# Side-chain swaps in an antibody against an iron-sulfur cluster biosynthesis protein

Our target is an iron-sulfur cluster biosynthesis family protein from Bacillaceae: MNIQITKSAFSELSNRSNTFLDNYLSLKYDIDGCGCVVSGVIHLVEVELTEIEESLVLAKSNLPNVKVVYERQYEWVYDDDMLIDYESKVNSFILKSSNQIFNPRMKFIQEG

We start from this antibody Fv, numbered sequentially along each chain: VH: EVQLQQSGAELVRPGALVKLSCKASGFPLRASEIHWVKQRPEQGLELIGWILAGFRELIYDPKFQDKASITADTSSNTAYLQLSSLTSEDTAVYYCARLKSVLNLYWGQGTTLTVSS VL: DIKMTQSPSSMSASLGESVTITCKASRDIDNFLSWYQQKPWKSPKTLIYYTNKLKDGVPSRFSGSGSGQDYSLTISSLESDDTATYYCLQGYTTPFTFGSGTKLELK

Structure prediction before any mutation:
Amino acid sequence: MNIQITKSAFSELSNRSNTFLDNYLSLKYDIDGCGCVVSGVIHLVEVELTEIEESLVLAKSNLPNVKVVYERQYEWVYDDDMLIDYESKVNSFILKSSNQIFNPRMKFIQEG
Amino acid sequence: EVQLQQSGAELVRPGALVKLSCKASGFPLRASEIHWVKQRPEQGLELIGWILAGFRELIYDPKFQDKASITADTSSNTAYLQLSSLTSEDTAVYYCARLKSVLNLYWGQGTTLTVSS
Amino acid sequence: DIKMTQSPSSMSASLGESVTITCKASRDIDNFLSWYQQKPWKSPKTLIYYTNKLKDGVPSRFSGSGSGQDYSLTISSLESDDTATYYCLQGYTTPFTFGSGTKLELK
Repeated sequence: MNIQITKSAFSELSNRSNTFLDNYLSLKYDIDGCGCVVSGVIHLVEVELTEIEESLVLAKSNLPNVKVVYERQYEWVYDDDMLIDYESKVNSFILKSSNQIFNPRMKFIQEG
Repeated sequence: EVQLQQSGAELVRPGALVKLSCKASGFPLRASEIHWVKQRPEQGLELIGWILAGFRELIYDPKFQDKASITADTSSNTAYLQLSSLTSEDTAVYYCARLKSVLNLYWGQGTTLTVSS
Repeated sequence: DIKMTQSPSSMSASLGESVTITCKASRDIDNFLSWYQQKPWKSPKTLIYYTNKLKDGVPSRFSGSGSGQDYSLTISSLESDDTATYYCLQGYTTPFTFGSGTKLELK
């Protein structure tokens, strides 16, 4: 997976977190309590990683200082070329590709 | 606080191979970028490359691609720089550094390598 | 590769003066630049990261600025302890590349 982080997304991440560049950004595919795999919602989660599980894959980011990971078992959810953008009018991140919008209102969650 | 401890000075002959170590303390090396930097006597700093061991991500500056091999042992929390086919041009101080944020480097104390016939 | 043109290569200045050291990148590096100080026989130390963020424990008389291709380190109220070589480093794209260094001596 290649991932583009726009200047607006980077700026908003920097506004919300003083630590995200010391940590990882995870694209987490959250399956709600009904267990419907195709109905999952993607969140952007800042995580501190002390263990690297085989289930995590490092995405190739346009910004080498921003480390983005995703779950190997959910690679089928994403396109090869992804974009993280930010829309200030709705205070939400956007996850999309040239082909589709994956989440027009993606939450950024800081663990901890 | 000093988080990186490098191995001691080396005196080696031309054509030999040497392996320099950089032991991390207080953080998991497997999830951190470790950079290697060369400094020849009275010269500037040159980036050799870096490793992110937990994801097997490894980057070299092209001019070091055939000279250097960067590895890590996550069980001992130690990164390594191996230099092969040593010449007098390899006489230098070698630093490891942990990257945080945007190029906020935490430097080791350096290892002096002398290549002498 | 991004080339970093650092100037001047050396300079002398008097105690209490202010000096400015510059780095010019061969392309826009979007503020992914940091500054390091190296005293004789010592490891480098980070002074400033991400253009203008002062590392903890560094005196506030050190400051960084710039954008795009043009970046500066300013040292105000020079002290004798500031005798060192100063380097910039870009981290916008790999391989990350250092400037050639600026040797600062106090008269």

All structures and binding effects here are computed, and confirming them would take experiments.

1. We begin with heavy-chain P28L and G54E. Pro28 rests on target Thr50, and Gly54 grazes target Ile52. This mutant is predicted to bind more loosely, so we keep the starting design. Leu28 still meets Thr50, while Glu54 contacts Ile52 and hydrogen-bonds to the target's Glu53 backbone. Heavy-chain Arg30 loses its salt bridge to target Glu51, which may outweigh those gains, though we cannot blame either swap alone.

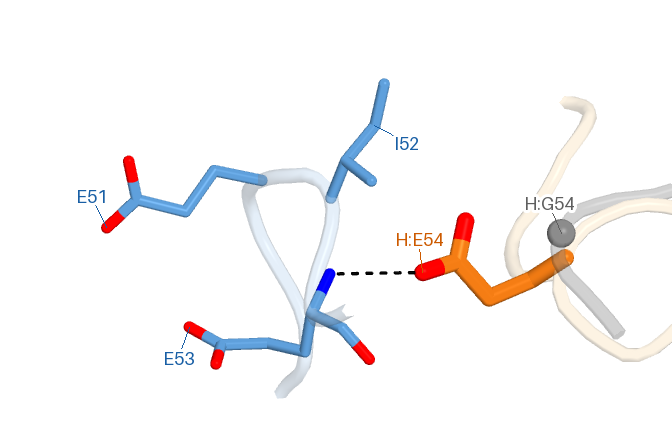
Heavy-chain G54E, with the old residue gray, the new one orange, and target Glu51, Ile52 and Glu53 blue. Throughout, dashed lines are the polar contacts of just the one model drawn; the text goes by what most predictions agree on, which may be fewer bonds.

2. Next is heavy-chain S32H, at a serine with no lasting target contact. According to the prediction, it makes the antibody better at holding the target, and we carry it forward. His32 only brushes target Asp22, and heavy-chain Ala31 slips off target Ile52, so the contacts leave the gain unexplained.

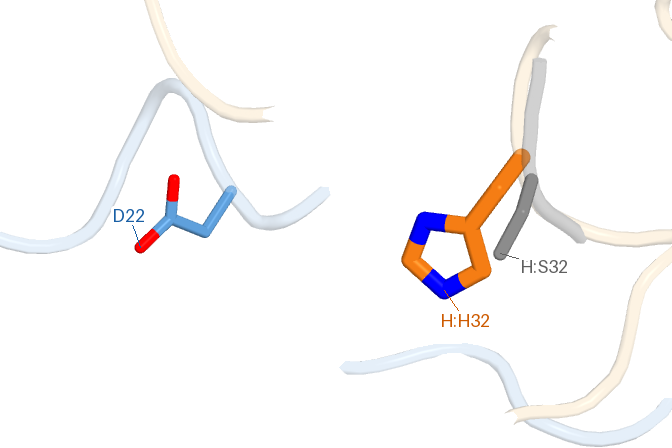
Heavy-chain S32H with target Asp22.

3. Heavy-chain A31L replaces an alanine whose backbone hydrogen-bonds to target Tyr24. In the model, this swap disfavors binding. Leu31 keeps that bond and reaches target Leu49, Thr50 and Ile52, but heavy-chain Pro28 leaves Thr50. The extra bulk may unseat the loop even as it adds contacts.

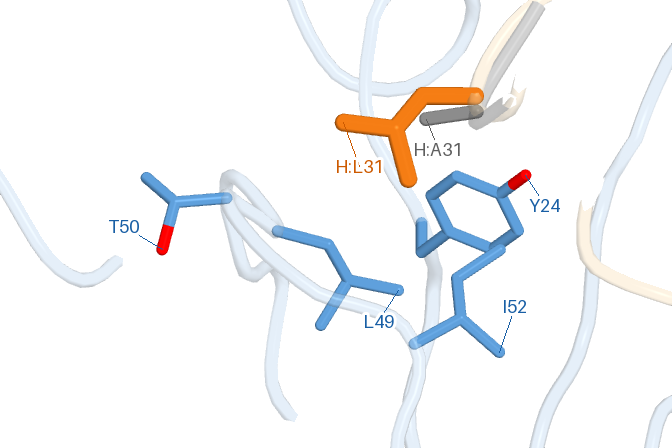
Heavy-chain A31L with target Tyr24, Leu49, Thr50 and Ile52.

4. Now consider heavy-chain G54W, at the glycine that grazes target Ile52. Predicted binding is looser than for the best design so far. Trp54 lies against Ile52, but heavy-chain Arg30 and Ser101 lose hydrogen bonds to target Thr50 and Asp22. Despite gains elsewhere, the rigid ring may shift the antibody unfavorably.

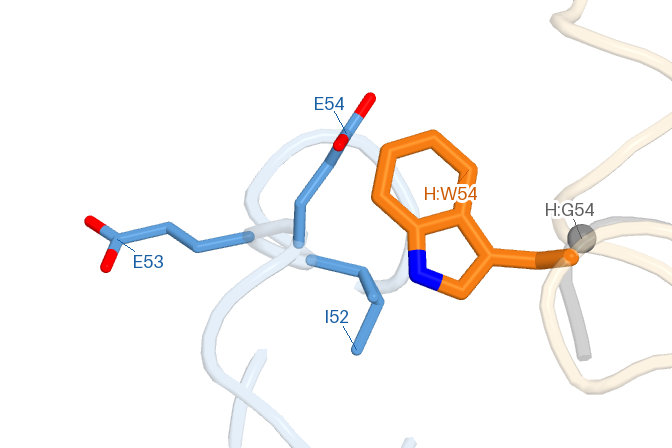
Heavy-chain G54W with target Ile52, Glu53 and Glu54.

5. Heavy-chain L99V shortens a leucine that just reaches target Asn65. The prediction makes the antibody no better or worse at holding the target, so leucine stays. Val99 has no lasting contact, suggesting that the original touch contributes little.

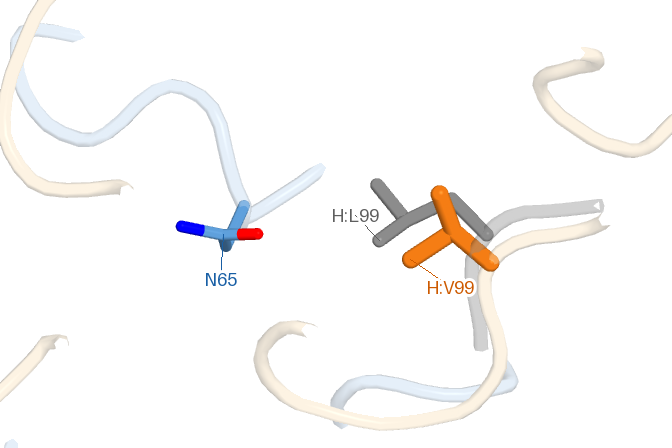
Heavy-chain L99V with target Asn65.

6. This mutant pairs heavy-chain A31M with light-chain G91I. The old backbones hydrogen-bond to target Tyr24 and Asn65, respectively. Together, the swaps strongly disfavor computed binding. Met31 keeps its bond and spreads across target Tyr24 and Leu49 through Ile52, while Ile91 loses its bond. Crowding at either small residue's site could be responsible.

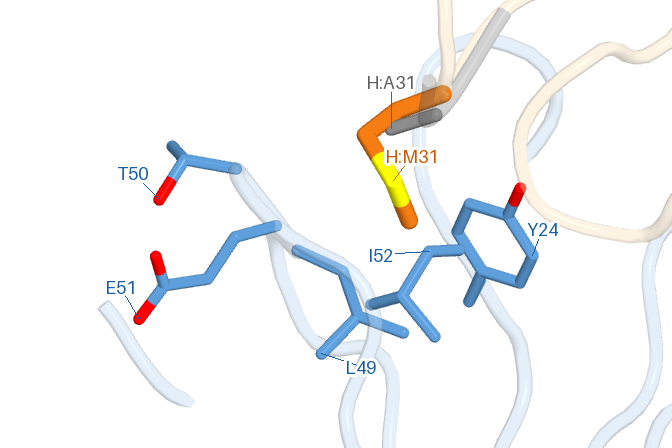
Heavy-chain A31M with target Tyr24 and Leu49 through Ile52.

7. Heavy-chain F55Y adds a hydroxyl to a ring nestled among target Tyr24, Ile52, Leu56, Leu58 and Val69. The mutant is expected to bind much like the best design so far, and phenylalanine stays. Tyr55 gives up Leu56 and Val69 but hydrogen-bonds to the target's Glu53 backbone, perhaps an even trade.

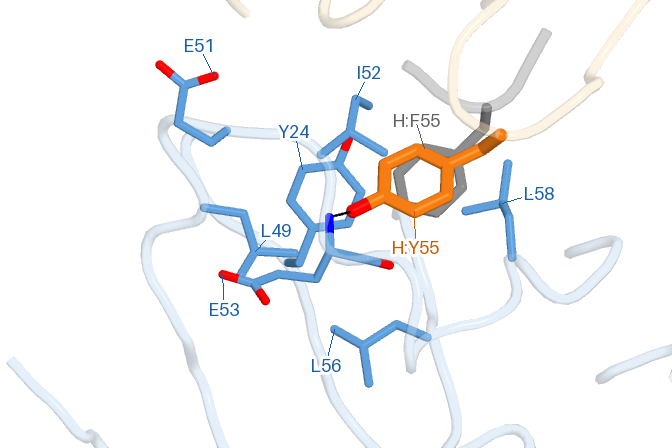
Heavy-chain F55Y with target Tyr24, Ile52, Glu53, Leu56 and Leu58.

8. Heavy-chain P28D replaces the proline resting on target Thr50. According to the prediction, the antibody becomes worse at holding the target. Asp28 only skims target Thr50 and Glu51, and heavy-chain Arg30 loses its bond to the Thr50 backbone. Losing proline's rigidity, or placing an acid near Glu51, may be the cost.

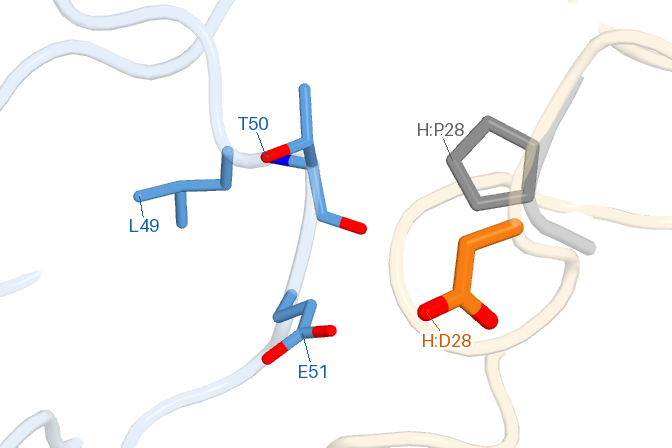
Heavy-chain P28D with target Leu49, Thr50 and Glu51.

9. Heavy-chain L103N puts an amide where leucine lightly touches target Asn65. Its influence on modelled binding is neutral, and we leave it behind. Asn103 makes the same faint contact, so this position seems peripheral.

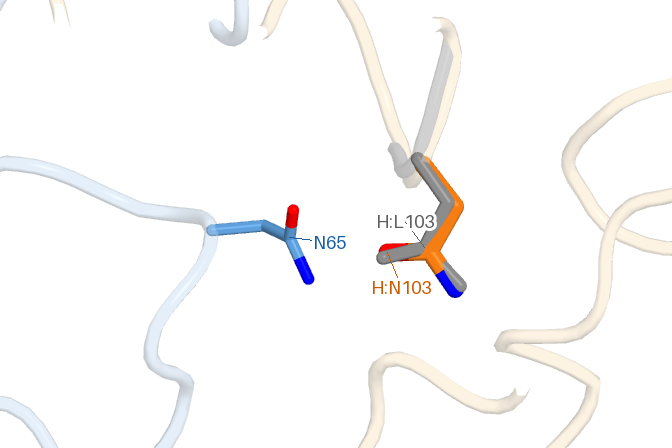
Heavy-chain L103N with target Asn65.

10. Heavy-chain L52I reshapes a leucine at the edge of target Tyr24, Leu58 and Lys67. Predicted binding matches the best design so far, which stands. Ile52 brushes the same residues, as we might expect from such similar chemistry.

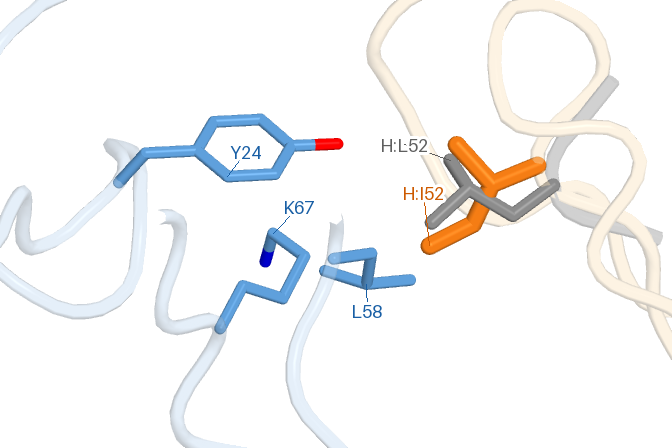
Heavy-chain L52I with target Tyr24, Leu58 and Lys67.

11. Heavy-chain L52S makes that same lightly engaged residue small and polar. The modelled antibody holds the target no better or worse, and leucine again stays. Ser52 has no lasting contact, while other contacts come and go. Apparently, little depends on this side chain.

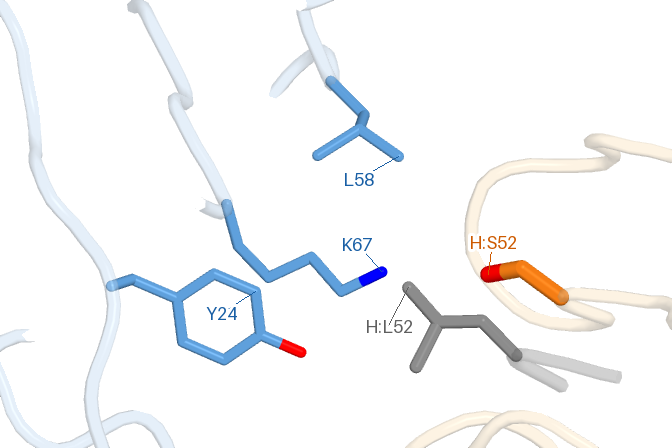
Heavy-chain L52S with target Tyr24, Leu58 and Lys67.

12. Heavy-chain F55I removes the ring lying among target Tyr24, Ile52, Leu56, Leu58 and Val69. This swap strongly disfavors predicted binding. Of those partners, Ile55 keeps only Leu58. Since tyrosine is tolerated, this patch probably needs a broad aromatic surface that a shorter, branched side chain cannot supply.

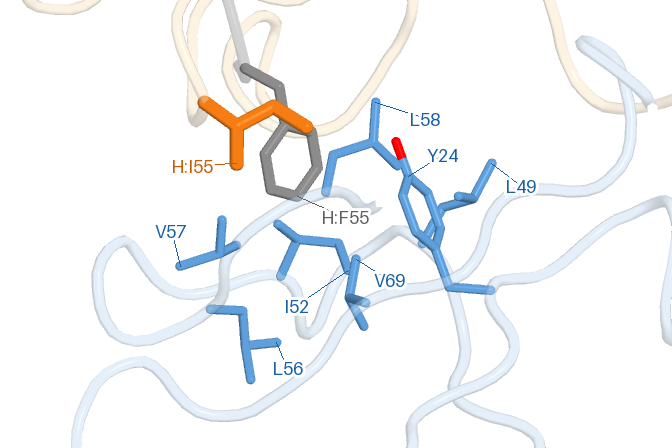
Heavy-chain F55I with target Tyr24, Ile52, Leu56, Leu58 and Val69.

13. Heavy-chain E33I replaces a glutamate that grazes target Pro64. The mutant is computed to bind about as tightly as the best design so far, so glutamate stays. Ile33 leans on target Lys67. Heavy-chain Arg98 gains a salt bridge to target Asp22, while light-chain Gly91 loses its bond to target Asn65, and such changes may cancel.

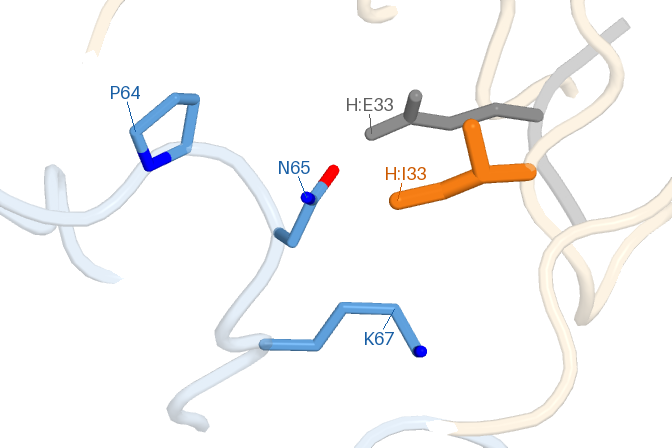
Heavy-chain E33I with target Pro64, Asn65 and Lys67.

14. Light-chain D30L replaces an aspartate that forms a salt bridge with target Lys7. According to the prediction, the antibody becomes better at holding the target, and we keep the swap. Leu30 lies against Lys7 and Phe10 on a target helix. Covering nonpolar surface may be worth more than a salt bridge competing with water, although heavy-chain contacts also rearrange.

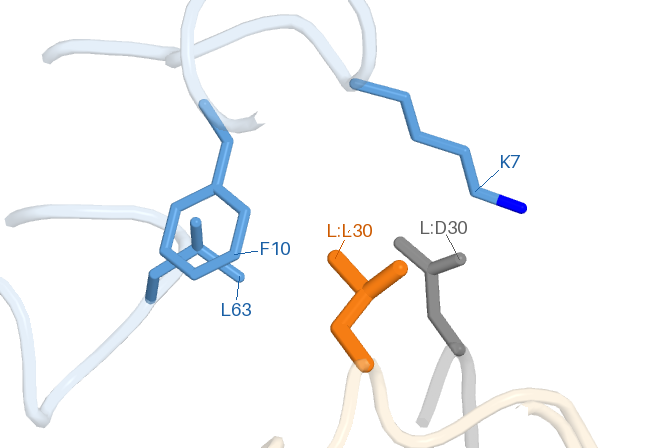
Light-chain D30L with target Lys7, Phe10 and Leu63.

15. Heavy-chain G54R and L99N come together, at residues that graze target Ile52 and Asn65, respectively. The pair favors modelled binding, and both go forward. Arg54 rests on Ile52 and hydrogen-bonds to its backbone, while Asn99 still only brushes Asn65. Flexible, positive arginine may suit this acidic target loop better than glutamate or tryptophan, but neither swap is tested alone.

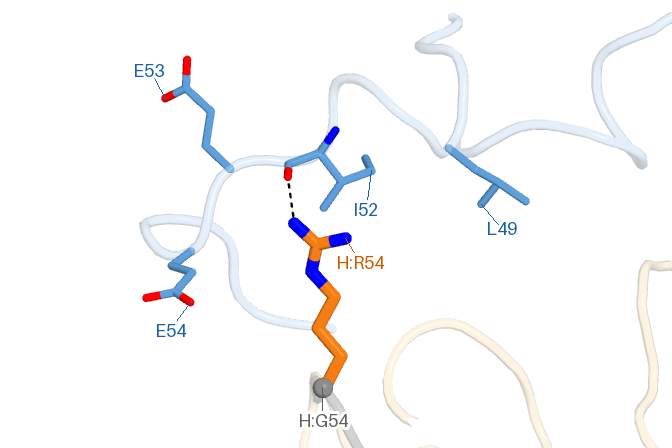
Heavy-chain G54R with target Leu49, Ile52, Glu53 and Glu54.

16. Light-chain F96L removes a ring that sits against target Pro64. Predicted binding is much like that of the best design so far, so phenylalanine stays. Leu96 scarcely reaches Pro64, but other antibody residues around that proline may suffice.

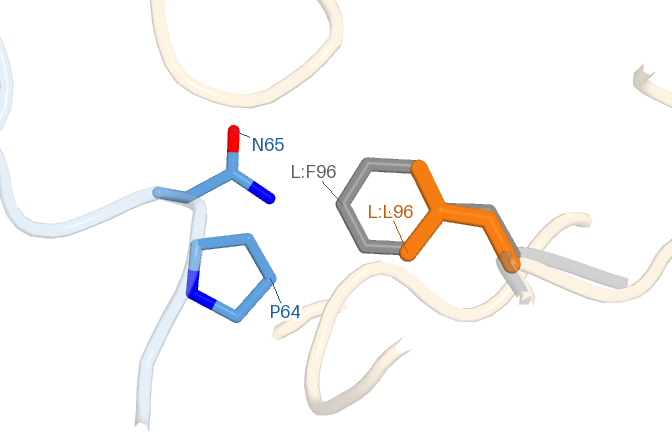
Light-chain F96L with target Pro64 and Asn65.

17. Light-chain K55H and T94V change a lysine without lasting target contact and a threonine resting on target Pro64. The prediction has the antibody holding on no better or worse, and we keep neither. His55 remains unengaged, and Val94 preserves the Pro64 contact, probably because valine and threonine share a shape.

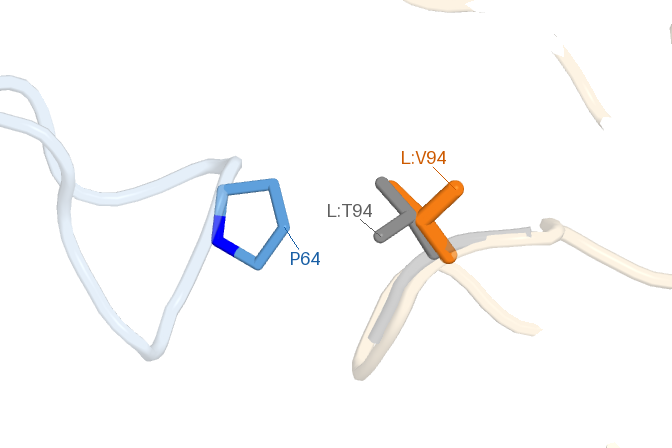
Light-chain T94V with target Pro64.

18. Heavy-chain V102S replaces a valine lying against target Leu21. The swap has a neutral influence on computed binding, so valine stays. Ser102 only skims target Leu21 and Asn65, suggesting that this nonpolar contact is dispensable.

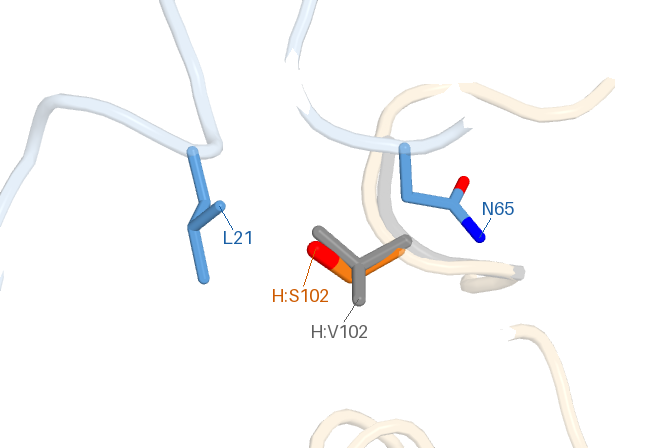
Heavy-chain V102S with target Leu21 and Asn65.

The best design overall carries heavy-chain S32H, G54R and L99N with light-chain D30L. It is predicted to bind far better than the start, with a confidently modelled interface.

Here is its sequence: VH: EVQLQQSGAELVRPGALVKLSCKASGFPLRAHEIHWVKQRPEQGLELIGWILARFRELIYDPKFQDKASITADTSSNTAYLQLSSLTSEDTAVYYCARNKSVLNLYWGQGTTLTVSS VL: DIKMTQSPSSMSASLGESVTITCKASRDILNFLSWYQQKPWKSPKTLIYYTNKLKDGVPSRFSGSGSGQDYSLTISSLESDDTATYYCLQGYTTPFTFGSGTKLELK

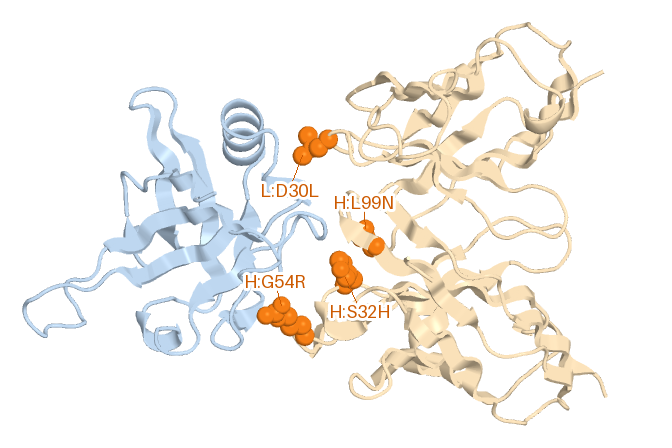
The final complex, with the target pale blue, the antibody pale orange, and side chains that differ from the start as orange spheres.

So what does this target want? The predictions favor an aromatic ring at heavy-chain 55, against the strand surface around target Tyr24 and Leu58, and nonpolar leucine at light-chain 30, against target Phe10. They also favor histidine at heavy-chain 32, and heavy-chain Arg54 paired with Asn99.

Around these, heavy-chain Glu33 and Glu57 form salt bridges with target Lys67. Heavy-chain Trp50 and light-chain Phe32, Gly91, Tyr92, Thr94 and Phe96 hold the target loop from Leu63 to Asn65, though several of these supporting positions tolerate change.

The predictions argue against losing the ring at heavy-chain 55, or placing aspartate at heavy-chain 28, bulk at heavy-chain 31 or tryptophan at heavy-chain 54. Less certainly, they favor keeping light-chain 91 small.